Substitutions in a minibinder against a DUF541 domain-containing protein

The target was a DUF541 domain-containing protein from Bacillaceae.

Target sequence: MVYYRNVLPMRNANVLTVFGEGKVHVEPNLAFITIGIVRENKNLQTAQAENSVASNNVIQALLALGINPNHIRTVEYRIDNVYDFVDGKQIFRAYEVRHLLEVRVENIGQIGLVVDTAVAQGANIIFNIRFDTSNRSAKYHEALTLALSDAHAKARTITNGLGVVFQLIPIEITETRQGVVPVPYQTFTLEKVAGASTPIEPGTLQIEASLIAKFLY

Starting binder sequence: MFDEFELWEIHKDLRSILSQLKGNPSAKERKKLRKKFKKAAKKYKKQAKKFASETAKYKDNKVYALKAYIYKKQLKILKKLMKKIEKFLKKA

All structures and binding outcomes here were computer predictions, not measurements.

Trial 1 made Lys67Pro and Gln74Met in the binder's third helix, and predicted affinity fell. Lys67 had rested against target Ile129 and Phe131, and Gln74 had hydrogen-bonded to the backbone of target Ile126. The variant could not be placed reliably on the target. Proline tends to disrupt helices and methionine lacks glutamine's amide, so either could have been responsible.

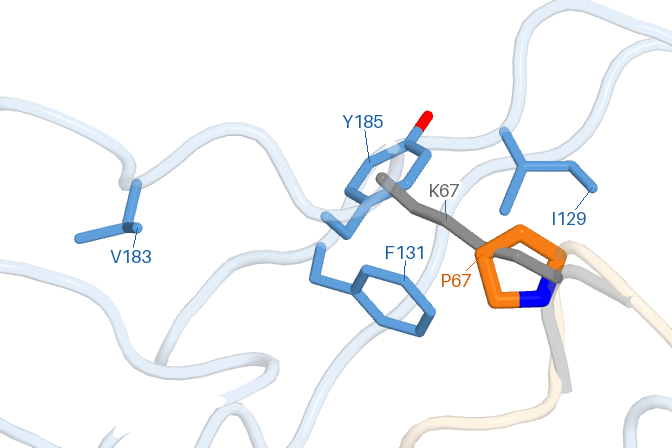
Lys67Pro is shown near target Ile129 and Phe131, with the old side chain gray, the new one orange and target residues blue. Each close-up shows one of several predicted models, with close polar atoms joined by dashes; the text counts only contacts that most of the models share.

Trial 2 introduced Trp8Leu and Ser16Ala in the first helix, and the modelled interaction got much stronger. Trp8 had spread across target Arg98, Ile125 and Phe127, whereas leucine kept only Phe127. Ala16 just grazed target Arg93, where serine had made no lasting contact. A smaller side chain at position 8 may have fitted more comfortably, and alanine favors helices, but the contacts alone did not explain the gain. This variant became the parent sequence.

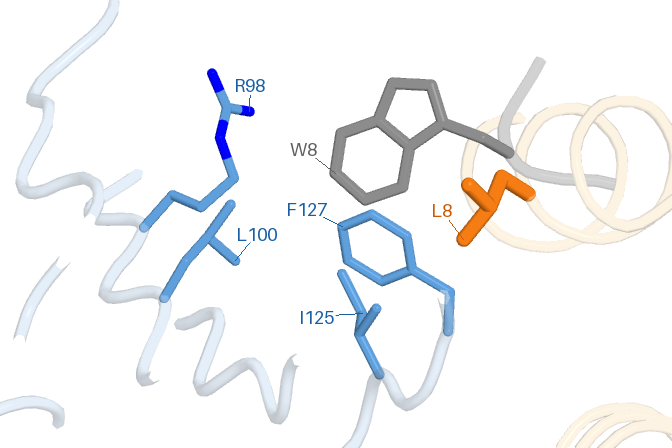
Trp8Leu is shown with target Arg98, Ile125 and Phe127.

Trial 3 combined Asp3Ser, Tyr58Asn, Tyr64Ile and Lys73Ala, a set computed to be unfavorable. Ser3, near the binder's N-terminus, gave up a salt bridge to target Lys192. Ala73, in the third helix, lost another to target Asp116 and most of the contact with target Val115. Positions 58 and 64 had no steady partners before or after. The binder shifted, and the lost charge pairs may have contributed, though neither was tested alone.

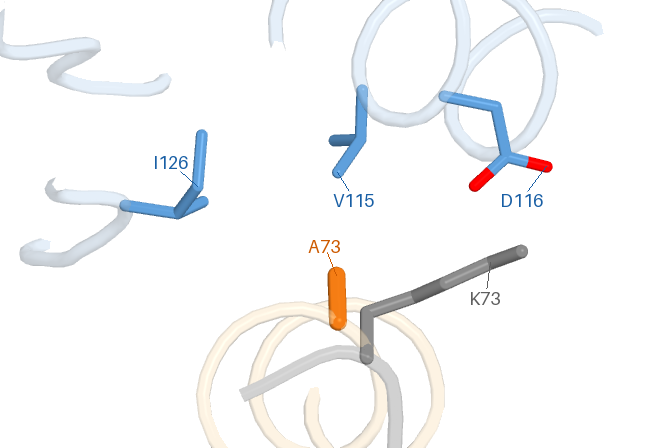
Lys73Ala is shown with target Val115, Asp116 and Ile126.

Trial 4 put Tyr64Pro and Leu66Tyr into the third helix, and predicted affinity fell sharply. Pro64 reached target Tyr185. Tyr66 touched a broader patch than leucine's target partners, Ile108 and Phe131, and hydrogen-bonded to the backbone of target Ile200. But the binder moved, and its Val63 and Lys67 both came off Phe131. The bulky ring or the proline may have unseated the helix, at a cost the new contacts did not repay.

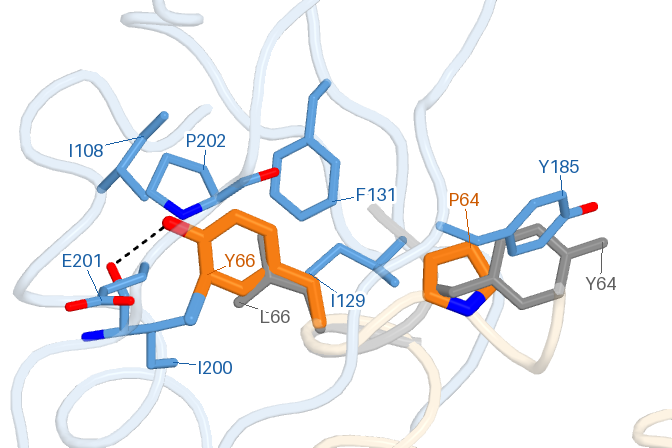
Leu66Tyr and Tyr64Pro are shown with target Ile108, Phe131, Tyr185 and Ile200, the old binder laid onto the new pose.

With Glu4Leu, His11Phe, Lys28Met and Gln74Phe in trial 5, the modelled interface deteriorated badly. Glu4, His11 and Gln74 had hydrogen-bonded to the backbone of target Asn128, Asn124 and Ile126, respectively. Their nonpolar replacements could not, although both phenylalanines found target Ile125 as the binder shifted. Met28, in the second helix, lost a faint contact with target Asp87. Together, these losses suggested that this stretch of target backbone needed polar partners.

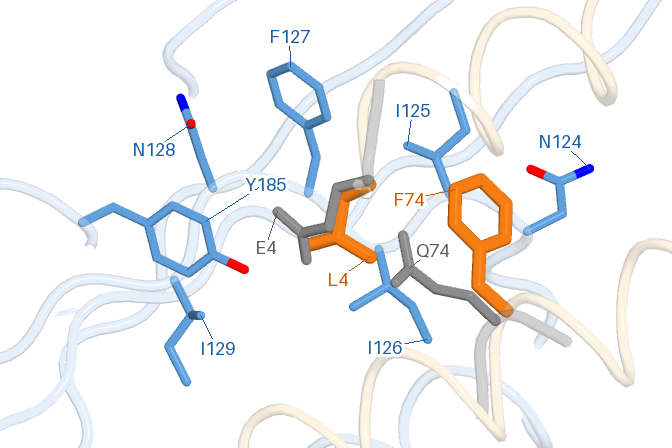
Glu4Leu and Gln74Phe are shown with the target segment from Asn124 to Ile129.

In trial 6, Ala16Phe and Lys73Asn were expected to reduce affinity greatly. No dependable binding arrangement emerged. Phenylalanine may have crowded the binder's first helix near target Arg93, while the short, neutral asparagine could not reproduce lysine's salt bridge to target Asp116 and was less suited to a helix.

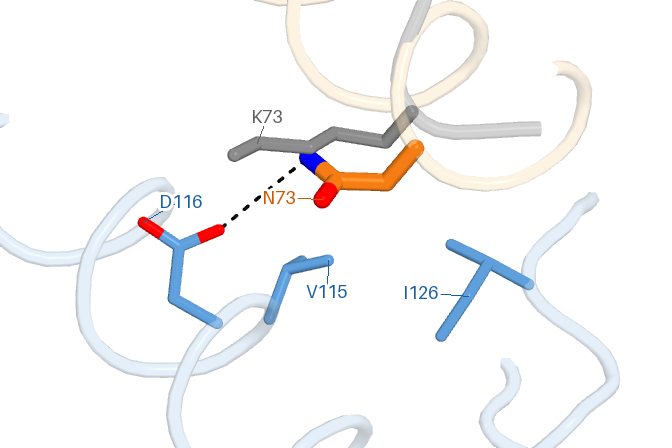
Lys73Asn is shown with target Val115, Asp116 and Ile126.

Trial 7 made His11Thr and Gln20Ala, both in the first helix, and the modelled interaction got much weaker. Threonine scarcely reached target Asn124 and lost histidine's backbone hydrogen bond. Gln20 had hydrogen-bonded to target Asp84 and leaned on target Arg93, and alanine did neither. Both replacements were probably too short to reach their partners.

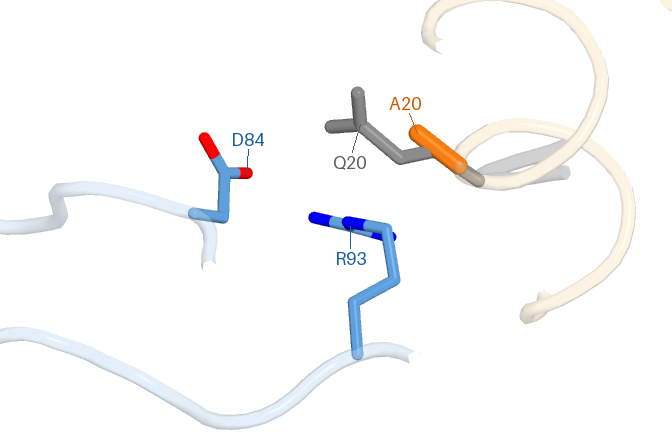
Gln20Ala is shown with target Asp84 and Arg93.

Trial 8 brought Ser19Gly, Lys57Ala, Ile70Gly and Lys73Arg, and predicted affinity rose. Gly19 gave up a hydrogen bond to target Glu40, Gly70 gave up close packing against target Ile33 and Ile129, and position 57 remained out of contact. Arg73 kept the Asp116 salt bridge and extended along the target helix from Val115 to Val119. The binder resettled, bringing its Phe5, Glu29 and Tyr58 onto target Phe127, Val86 and Pro202, respectively. Removing bulk may have allowed that move, but no single substitution could be credited. All four passed into the parent sequence.

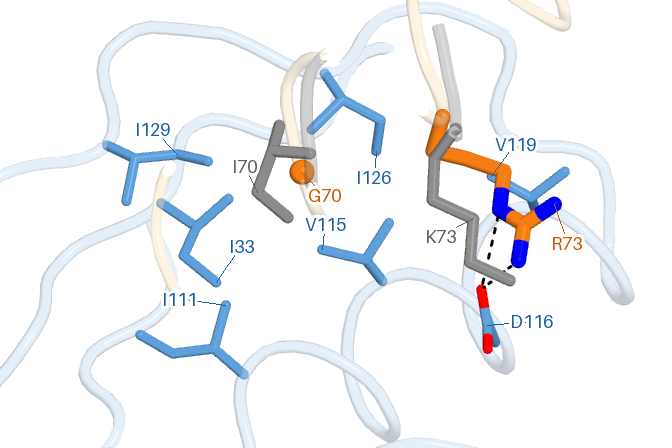
Ile70Gly and Lys73Arg are shown with target Ile33, Val115, Asp116, Val119 and Ile129.

Arg15Ser and Glu54Thr, in trial 9, were computed to be strongly unfavorable. From the first helix, Arg15 had lain against target Val38 and formed a salt bridge with target Glu96. Serine had neither the reach nor the charge, and the binder slipped, losing contacts at its Phe5, His11 and Tyr58. Position 54 had no steady target contact either way, making the lost arginine the likelier cause.

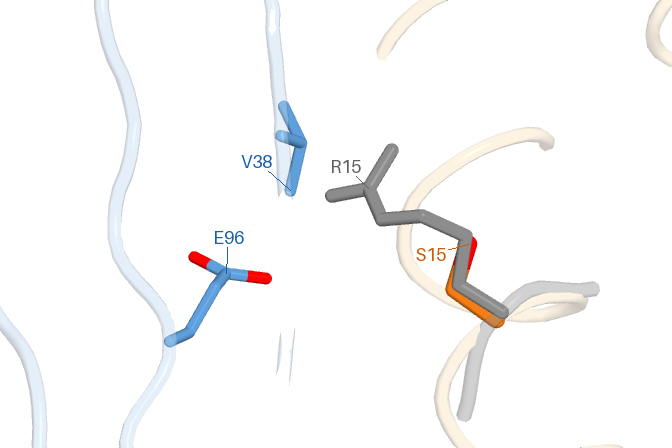
Arg15Ser is shown with target Val38 and Glu96.

Trial 10 tried Leu8Val and Ile77Met, and the modelled interface deteriorated. Val8 still touched target Phe127, and Met77, in the third helix, added target Val119 to its contact with target Asn124. However, binder Glu4 lost its hydrogen bond to the backbone of target Asn128. Valine, shorter than leucine and less comfortable in a helix, may have disturbed its neighbor, though the contacts left the cause uncertain.

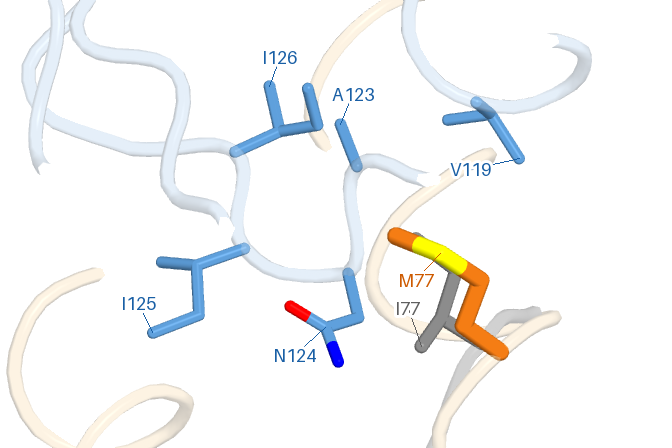
Ile77Met is shown with target Val119, Asn124 and Ile126.

Trial 11 combined Glu4Val, Phe5Lys, His11Lys and Leu66Glu, and predicted affinity fell steeply. The variant had no convincing placement on the target. In the parent sequence, Phe5 had packed against target Phe127, and Leu66 against target Ile108, Gly109 and Ile111. Charges probably suited these nonpolar surfaces poorly, and the residues that had hydrogen-bonded to the backbone of target Asn128 and Asn124 were replaced as well.

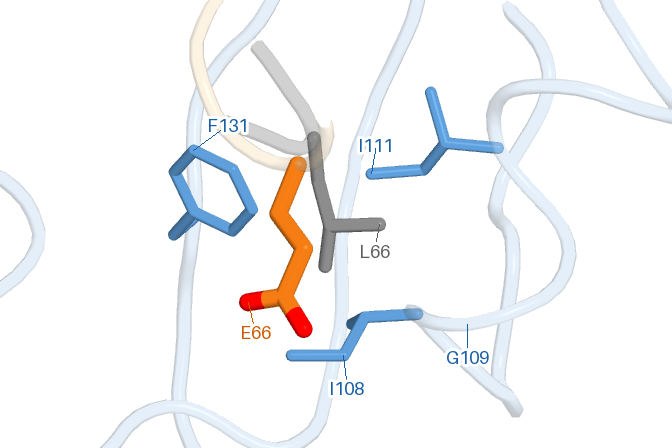
Leu66Glu is shown with target Ile108, Gly109, Ile111 and Phe131, the variant laid onto the earlier design's pose.

Phe5Trp and Ser53Thr, in trial 12, left predicted affinity essentially unchanged. Tryptophan met target Phe127 just as phenylalanine had, and position 53, in the second helix, stayed clear of the target. Position 5 apparently accepted either aromatic ring, and the parent sequence was retained.

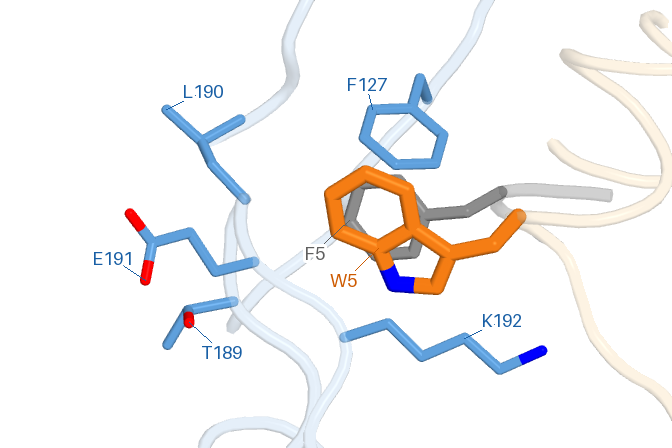
Phe5Trp is shown with target Phe127, Leu190, Glu191 and Lys192.

Trial 13 paired Glu4Val with Asn61Gln, and the modelled interaction weakened greatly. Val4 touched target Phe127 but could not hydrogen-bond to the Asn128 backbone. In the loop before the binder's third helix, Gln61 merely rested on target Pro202, whose backbone asparagine had hydrogen-bonded to. Binder Tyr58 and Tyr64 also left Pro202, and binder Lys28 lost a salt bridge to target Asp87. Again, nonpolar contact seemed a poor exchange for backbone hydrogen bonds.

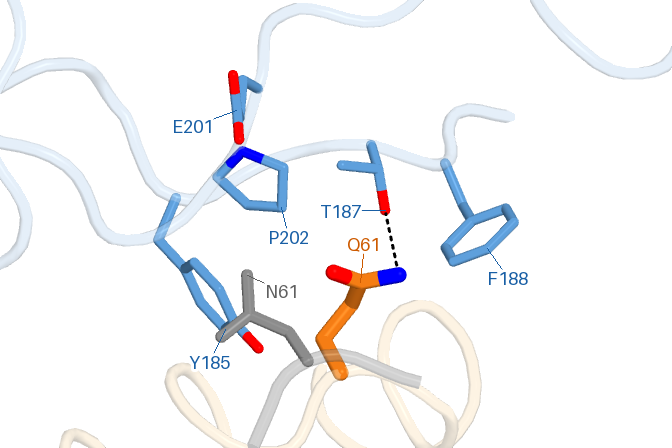
Asn61Gln is shown with target Phe188, Glu201 and Pro202.

In trial 14, Val63Met and Arg73Ala were expected to enhance affinity. Met63, early in the third helix, kept target Phe131 and Gly203 and exchanged target Pro28 for Ile108 and Glu201. Ala73 surrendered the Asp116 salt bridge and settled against target Ile126. As the binder shifted, its Leu66 regained Phe131 and its Asn61 switched to the Glu201 backbone. The flexible methionine may have filled the hydrophobic patch better. Alanine at 73 had also appeared in the unfavorable trial 3, so its effect may have depended on its surroundings or been outweighed by other substitutions. Both changes joined the parent sequence.

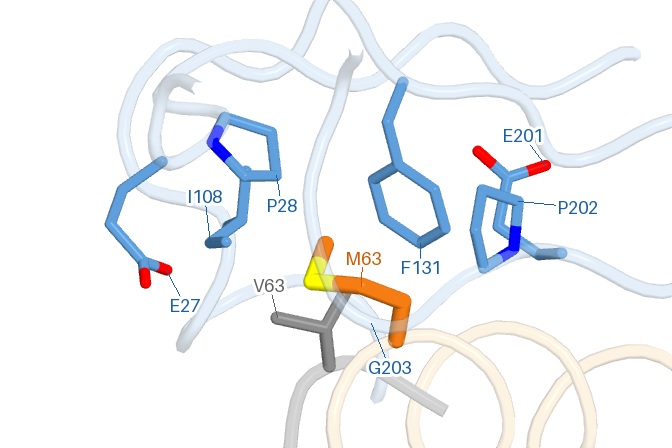
Val63Met is shown with target Pro28, Ile108, Phe131, Glu201 and Gly203.

Trial 15 made Phe2Leu and Ala16Asp, and predicted affinity held about level. Position 2, at the binder's N-terminus, had no steady contact in either form. Asp16 formed a salt bridge with target Arg93, but binder Gln20 lost its hydrogen bond to target Asp84, so gain and loss may have cancelled. The parent sequence stayed as it was.

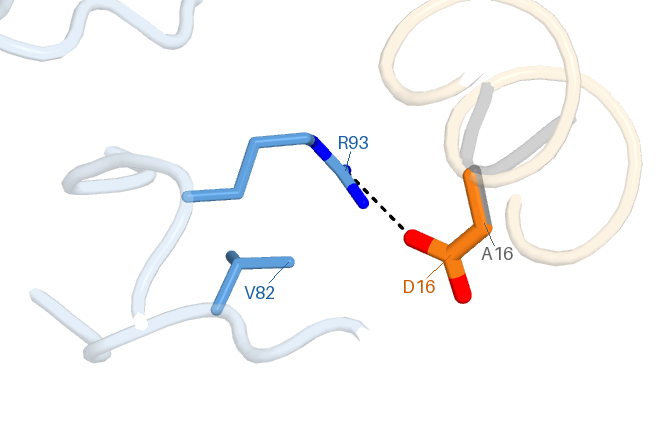
Ala16Asp is shown with target Val82 and Arg93.

The best design overall came from trial 14, with a confidently modelled interface and predicted affinity far above that of the start. It carried Trp8Leu, Ser16Ala, Ser19Gly, Lys57Ala, Val63Met, Ile70Gly and Lys73Ala.

Final binder sequence: MFDEFELLEIHKDLRAILGQLKGNPSAKERKKLRKKFKKAAKKYKKQAKKFASETAAYKDNKMYALKAYGYKAQLKILKKLMKKIEKFLKKA

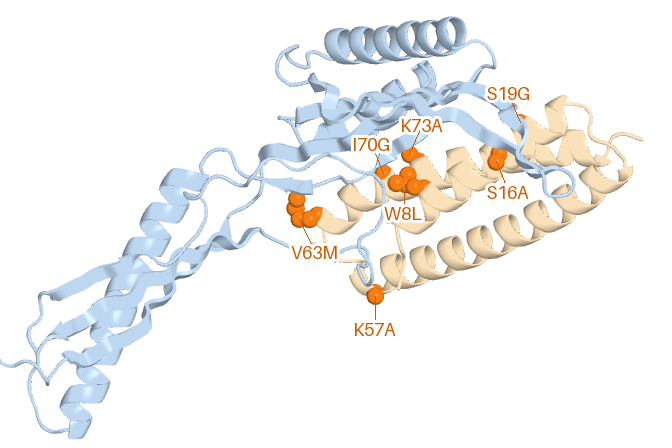
The whole final complex is shown with the target pale blue, the binder pale orange and side chains that differ from the start as orange spheres.

Although substitutions always came in groups, the predictions favored a consistent pattern. The binder's first and third helices carried most of the interface, covering two hydrophobic patches. Target Phe127 suited an aromatic residue at binder position 5 and leucine at 8. Target Ile108, Ile111 and Phe131 suited methionine at 63 and leucine at 66. Small residues at 19, 70 and 73 were compatible with the best predicted fit, and the salt bridge to target Asp116 was dispensable there.

The predictions also favored polar side chains that could reach the target's backbone: binder Glu4 to Asn128, Gln74 to Asn124 and Ile126, and Asn61 to Glu201. Binder His11 belonged beside target Asn124, Arg15 opposite target Glu96, and Gln20 near target Asp84. The changes to avoid, judging from the variants with lower predicted affinity, were shortening these polar residues or making them nonpolar, placing charge on the hydrophobic patches, adding bulky rings at 16 or 66, and putting proline in the third helix.